Engineer: A helix of our target, a DUF1285 domain-containing protein from Shewanella, presents a phenylalanine to a 71-residue minibinder. What surrounds it?

The target sequence is: MNDNNSAQHQLQTLMSSQNLCHEQALFEIDAQGNCFYQQGPLPDKFSRLFYSILHGIDGQFLLITPVERVRVEVAAFPLLIVDYNVAQDGRLCLTTSIGTEFIVENHHAFEIQAQDIFVSLPRGLSAKLGRACYYRFVDEYLLDSD

The starting binder is: SRRFRRRARLTREVAEGLQPESYERAIDIVDDAEEAYREAEEEGEDPELIRRFRRMARPFQKAAGVLLGLQ

Modelled complex:
């Protein structure tokens, strides 16, 4: 009977299995900006709370509360901008895919990265300009009308 | 226990060290959480998911109550 080597192998197998479980993120945002908890869709009613505690720090994304930090796996970008309008004071009011709103001073707040357009938001987050308003933004702000 | 003392200390540090905008953010988080819990319970969402979000939001509820002195 294999005594010492068999026990060591079984222990290493158990430890490896436990390590894989500990590395899996509980929350994920897919390449389309959809949120998941334990690989099932996050119900929309939790979206505002989820984003209110979501932070981007040093290339990582975390839900941060005073007592815990929970990793979020983000495939491409954490949030999508689905519309914008000029506010009464001339600033741009951005509407996100979850219905929240953000104000930026002007169109210079957006940055072009390859063929995508991003804006920085509070808590170290960024949002991608979505197709619904992408070409309107390009036409209004990026093309030389001369 | 040690977990409770750590949580209580972090809640107090949040309340004492909050900038004005962070204080208003804590109130907004509480409002969002209460709306979400009510809707989730009415629709029969997974109780474990509801408990997870309650746990994450509770320190902000405590901080908001301490700062307002009314709760």
């Amino acid at each position: 009977m294999n005594d010492n080597n068999s026990a060591q192998h079984q222990l290493q197998t158990l430890m490896s299995s436990q390590n894989l479980c500990h590395e899996q993120a509980l929350f994920e945002i897919d390449a389309q900006g959809n949120c998941f908890y334990q690989q099932g869709p996050l119900p929309d009613k939790f979206s505002r709370l989820f984003y209110s505690i979501l932070h981007g720090i040093d290339g990582q994304f975390l839900l941060i509360t005073p007592v815990e930090r929970v990793r979020v796996e983000v495939a491409a970008f954490p949030l999508l901008i689905v519309d914008y309008n000029v506010a009464q004071d001339g600033r741009l009011c951005l509407t996100t895919s979850i219905g929240t709103e953000f104000i930026v001073e002007n169109h210079h707040a957006f940055e072009i990265q390859a063929q995508d357009i991003f804006v920085s938001l509070p808590r170290g987050l960024s949002a991608k300009l979505g197709r619904a308003c992408y070409y309107r933004f390009v036409d209004e702000y990026l093309l030389d009308s001369d | 226990s040690r977990r409770f003392r750590r949580r209580a200390r972090l809640t107090r540090e949040v309340a004492e060290g909050l900038q004005p905008e962070s204080y208003e953010r804590a109130i907004d988080i509480v409002d969002d959480a209460e709306e979400a819990y009510r809707e989730a319970e009415e629709e029969g969402e997974d109780p474990e998911l509801i408990r997870r979000f309650r746990r994450m939001a509770r320190p902000f509820q405590k901080a908001a109550g301490v700062l307002l002195g009314l709760q």

Analyst: That is target F46, met by binder A36 and A40 on helix 2, and L49 and F53 on helix 3. Further along helix 3, M56, P59 and F60 cover the region around target I53 and P66. All structures and outcomes here are computed, and none has experimental support.

Engineer: Do E43Q and F60L in the binder cost us any binding?

Analyst: Yes, predicted binding falls. In the parent sequence, our best design so far, binder E43 forms a salt bridge with target K45, and F60 rests on target I53, T65 and P66. The mutant has no reliable pose, and either change could be responsible.

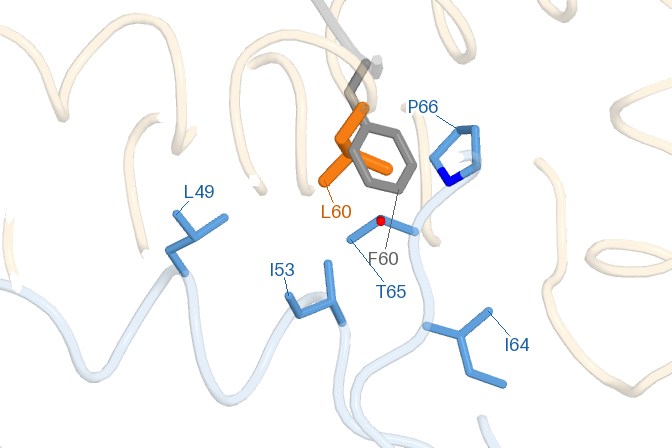
F60L near target I53, T65 and P66, with the old side chain gray, the new one orange and target residues blue. Only one of the repeated predictions is pictured each time, with dashes for its possible hydrogen bonds; the text counts only contacts that most of the models share.

Engineer: Following A57M, how does the binder compare with the parent sequence?

Analyst: It is predicted to bind better. Alanine on helix 3 only grazes target L49, whereas methionine lies against both L49 and I53, probably filling a hydrophobic gap. Binder Y37 and I50 also gain contact with target F46, and binder A36 with target K45. A57M carries forward.

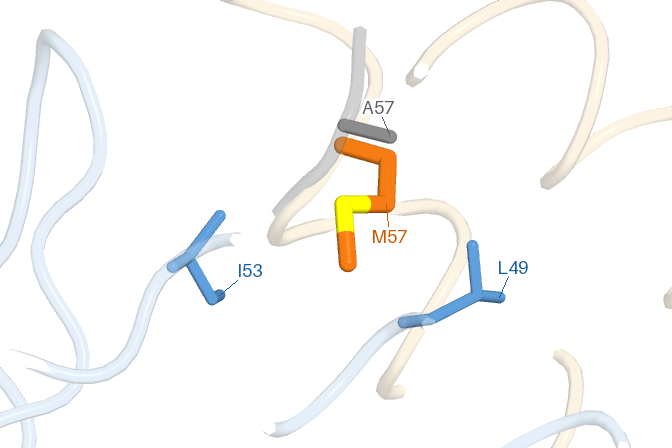
A57M beside target L49 and I53.

Engineer: Should binder L49A be considered a downgrade?

Analyst: Yes, a large predicted downgrade. The leucine touches target Y37, P43 and F46, and with alanine the binder cannot be placed confidently. A methyl group is probably too short to cover that patch.

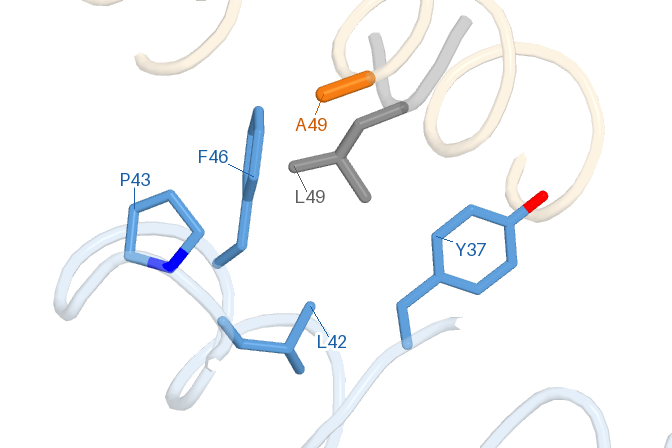
Binder L49A laid onto the earlier pose, near target Y37, L42, P43 and F46.

Engineer: Say we combine L49A with F60A. Gain, loss or no real change?

Analyst: A large predicted loss, with no dependable pose. Both side chains shrink, one facing target F46 and the other target I53, T65 and P66. Since L49A alone is already so damaging, the cost of F60A remains unknown.

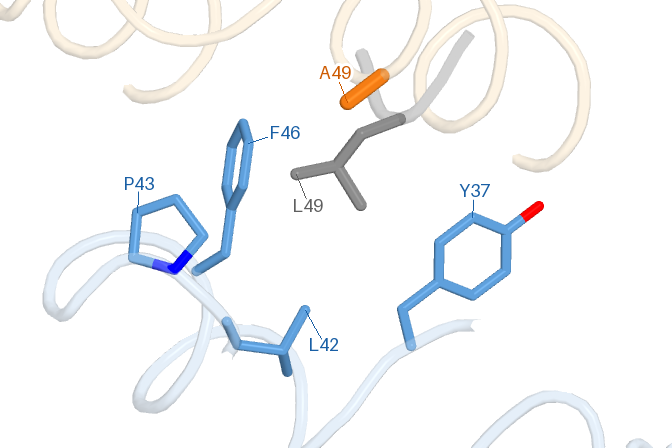
L49A from the double mutant, laid onto the earlier pose beside target Y37 and F46.

Engineer: Do A36E and M56K cost us anything?

Analyst: Yes, predicted binding drops sharply, and the pose is uncertain. Binder A36 sits against target K45 and F46, and M56 against target F27 and L63. Both changes bring charge to nonpolar contacts, where shedding water is likely to be costly.

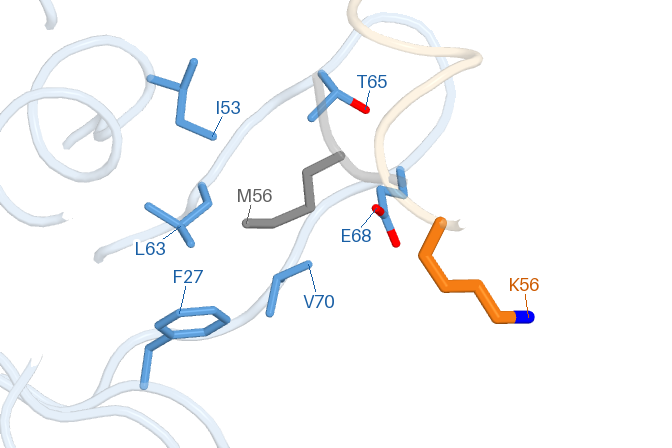
M56K laid onto the earlier pose, near target F27, L63 and E68.

Engineer: Following A36D and A40E, how does the binder compare?

Analyst: It is expected to bind far worse. Both alanines on helix 2 lie against target F46. Larger, acidic side chains plausibly crowd that ring, although there is no trustworthy mutant pose to confirm it.

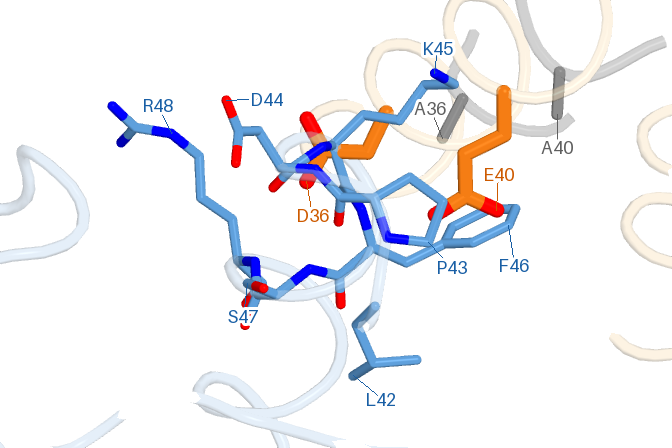
A36D and A40E laid onto the earlier pose, near target K45 and F46.

Engineer: Is the mutant with M57P and F60I a downgrade?

Analyst: Yes, a severe one in the predictions, with no clear pose. Binder M57 contacts target L49 and I53, and F60 shares that I53 contact. Proline may disrupt helix 3, and isoleucine lacks the broad aromatic face, but their effects cannot be separated.

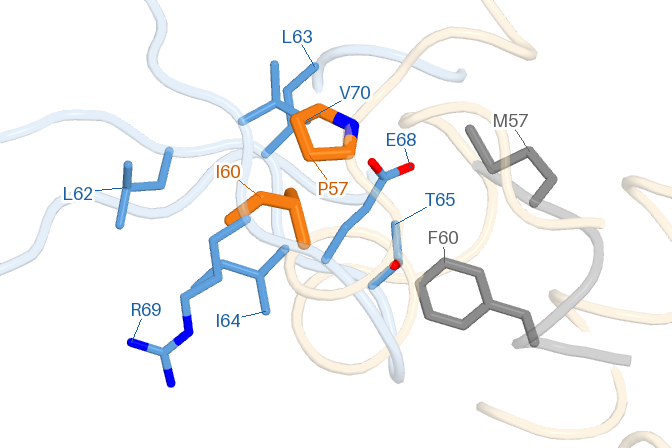
F60I and M57P laid onto the earlier pose, near target L63, I64 and T65.

Engineer: Say we put R52V and G69E into the binder. Gain, loss or neither?

Analyst: A predicted gain. Valine on helix 3 keeps arginine's contact with target Y37 but gives up its salt bridge to target E68, so that bridge appears dispensable. Binder position 69 has no lasting target contact before or after. The contacts do not explain the gain, and both changes carry forward.

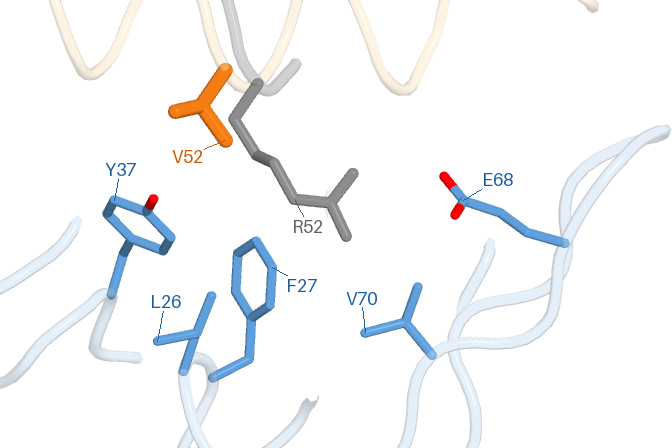
R52V near target F27, Y37 and E68.

Engineer: Is there a cost to E39V with F60L?

Analyst: Yes, a large loss of predicted binding. Binder V39 still touches target K45 but cannot form the salt bridge, and L60 only brushes target I53 and P66. The pose shifts, separating binder I50 from target F46 and binder V52 from target Y37. As before, F60L comes with the removal of a bridge to K45, so neither takes sole blame.

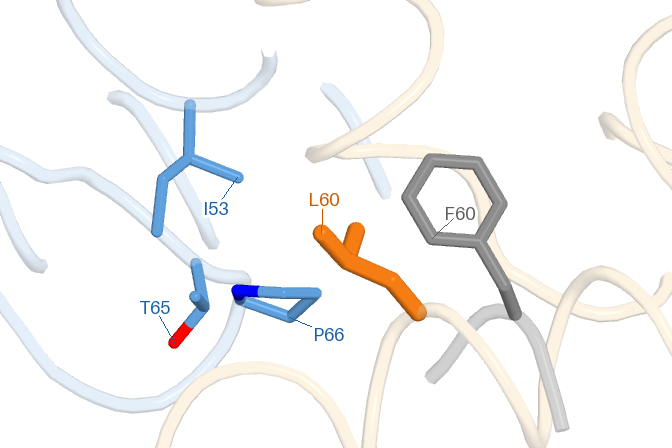
F60L near target I53, T65 and P66, with the old binder laid onto the new pose.

Engineer: With I29L and F60R, how does binding compare?

Analyst: It is predicted to be far weaker. On helix 2, L29 makes firmer contact with target L49, but R60 keeps only target I53, losing T65 and P66. The binder shifts and loses its I50 and V52 contacts. A salt bridge gained between binder E45 and target K45 apparently cannot compensate.

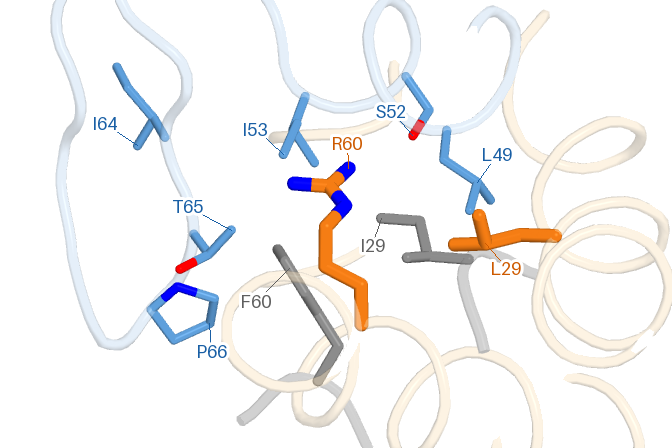
F60R and I29L near target L49, I53, T65 and P66.

Engineer: Should we count I29W as a downgrade?

Analyst: Yes, a predicted downgrade. Isoleucine hardly reaches target L49, S52 and I53, while tryptophan presses against S52 and I53 and hydrogen-bonds to S52. Binder V52 also gains target F27. These added contacts leave the decline unexplained.

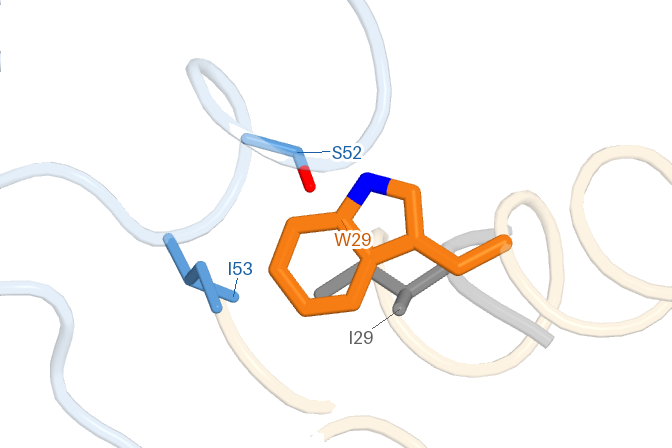
I29W beside target S52 and I53.

Engineer: Suppose we introduce E21S and V52T. Gain, loss or no real change?

Analyst: A predicted loss. Binder loop position 21 has no steady target contact either way. T52 keeps target Y37, adds a hydrogen bond to it and touches target F27, but the pose shifts and binder I50 leaves target F46. The new bond may not repay that lost packing.

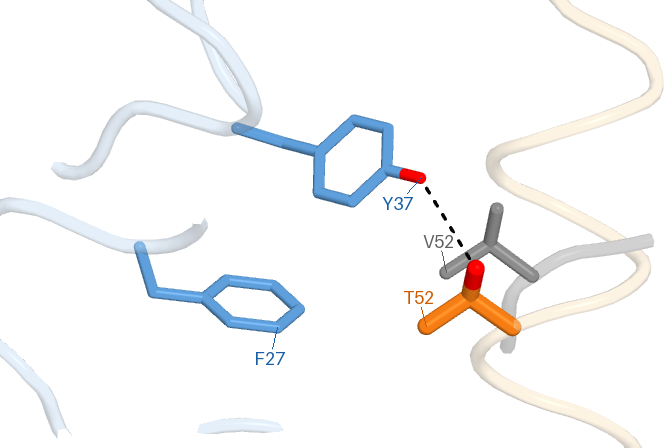
V52T beside target F27 and Y37.

Engineer: Do E45N and E48Q cost us binding?

Analyst: No, predicted binding holds about level. Binder loop residue 45 loses target P43, position 48 stays unengaged, and binder A63 gains target P66. Neither acid seems essential, and the parent sequence stays as it is.

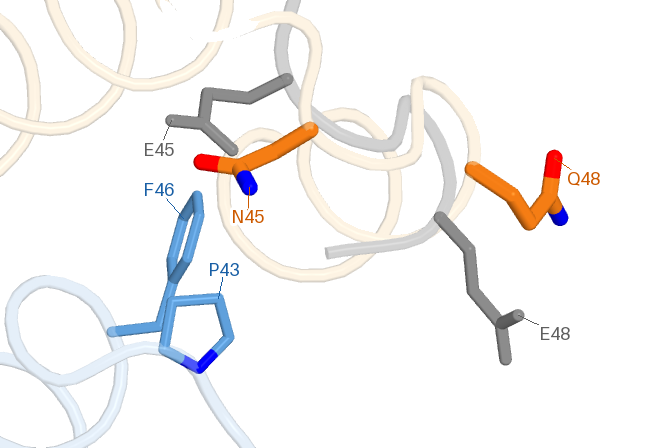
E45N and E48Q with target P43 and F46, the old binder laid onto the new pose.

Engineer: Following F53E and P59L, how does the mutant compare?

Analyst: It is predicted to bind far worse, with no reliable pose. Binder F53 nestles among target F27, L42, F46, L49 and F50, while P59 meets target P66 and V67. Burying glutamate in that hydrophobic pocket is a likely cause, though P59L may contribute.

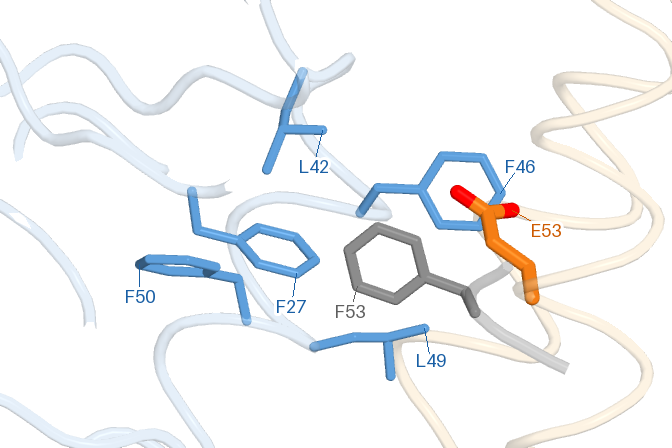
F53E laid onto the earlier pose, among target F27, L42, F46, L49 and F50.

Engineer: Would binder Y37F with F60D be a downgrade?

Analyst: Yes, a large one by prediction. Binder F37 retains contact with target F46, but D60 trades target I53, T65 and P66 for V67. In the shifted pose, binder P59 loses target P66 and V67, although M56 gains a backbone hydrogen bond to target T65. Aspartate probably suits this largely nonpolar surface poorly.

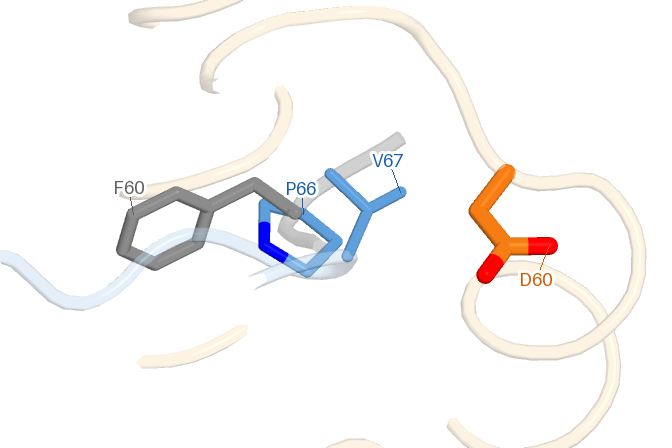
F60D near target P66 and V67, with the old binder laid onto the new pose.

Engineer: Say we make L49V and F53N in the binder. Gain, loss or neither?

Analyst: A large predicted loss, leaving the pose in doubt. The original side chains jointly cover target L42 and F46 and nearby aromatic rings. Shorter valine and polar asparagine probably leave that surface poorly filled.

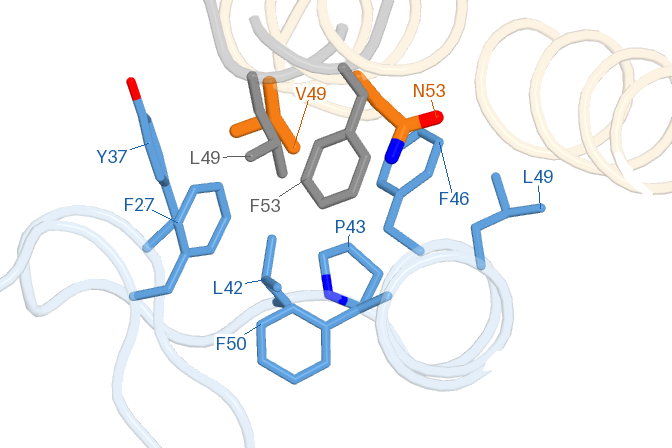
Binder F53N and L49V near target F27, Y37, L42 and F46.

Engineer: Do binder Y37L and Q61R cost us anything?

Analyst: No, predicted binding improves. Leucine on helix 2 keeps target F46 and adds target L49, while position 61 remains without a steady contact. The pose shifts: binder E13 forms a salt bridge with target R69, L18 meets target I57, and Q19 hydrogen-bonds to the backbone of target T65. Binder A33, E39 and E45 lose packing against target L49, K45 and P43, respectively. Both changes carry forward, and neither can be credited alone.

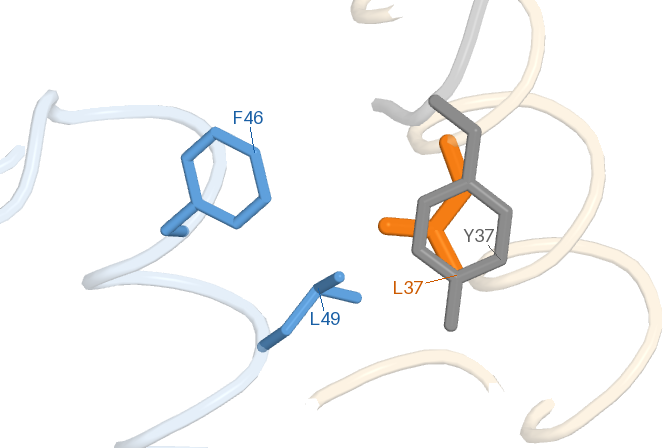
Binder Y37L beside target F46 and L49.

Engineer: Which design comes out best overall?

Analyst: The one carrying Y37L, R52V, A57M, Q61R and G69E. It is predicted to bind far better than the start, with a confidently modelled interface.

Its sequence is: SRRFRRRARLTREVAEGLQPESYERAIDIVDDAEEALREAEEEGEDPELIRVFRRMMRPFRKAAGVLLELQ

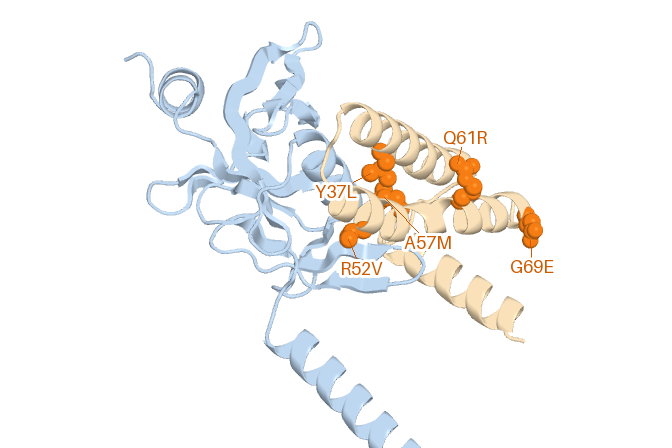
The final complex, with the target pale blue, the binder pale orange and side chains that differ from the start as orange spheres.

Engineer: What does this target want from a binder?

Analyst: The predictions favor a hydrophobic face on binder helix 3: a full-length leucine at 49, phenylalanine at 53 in the pocket beside target F46, methionines at 56 and 57, and P59 and F60 against the loop around target P66. Single changes support binder L49 and M57, while the rest depend on contacts and paired changes.

Around that face, they favor small alanines at binder 36 and 40, leucine at 37 and valine at 52. Charges fit at the rim, where binder E13, E39 and R55 pair with target R69, K45 and E68. The predictions argue against shrinking the core side chains, placing charge among them or putting proline at 57, and as I29W shows, extra contacts need not improve predicted binding.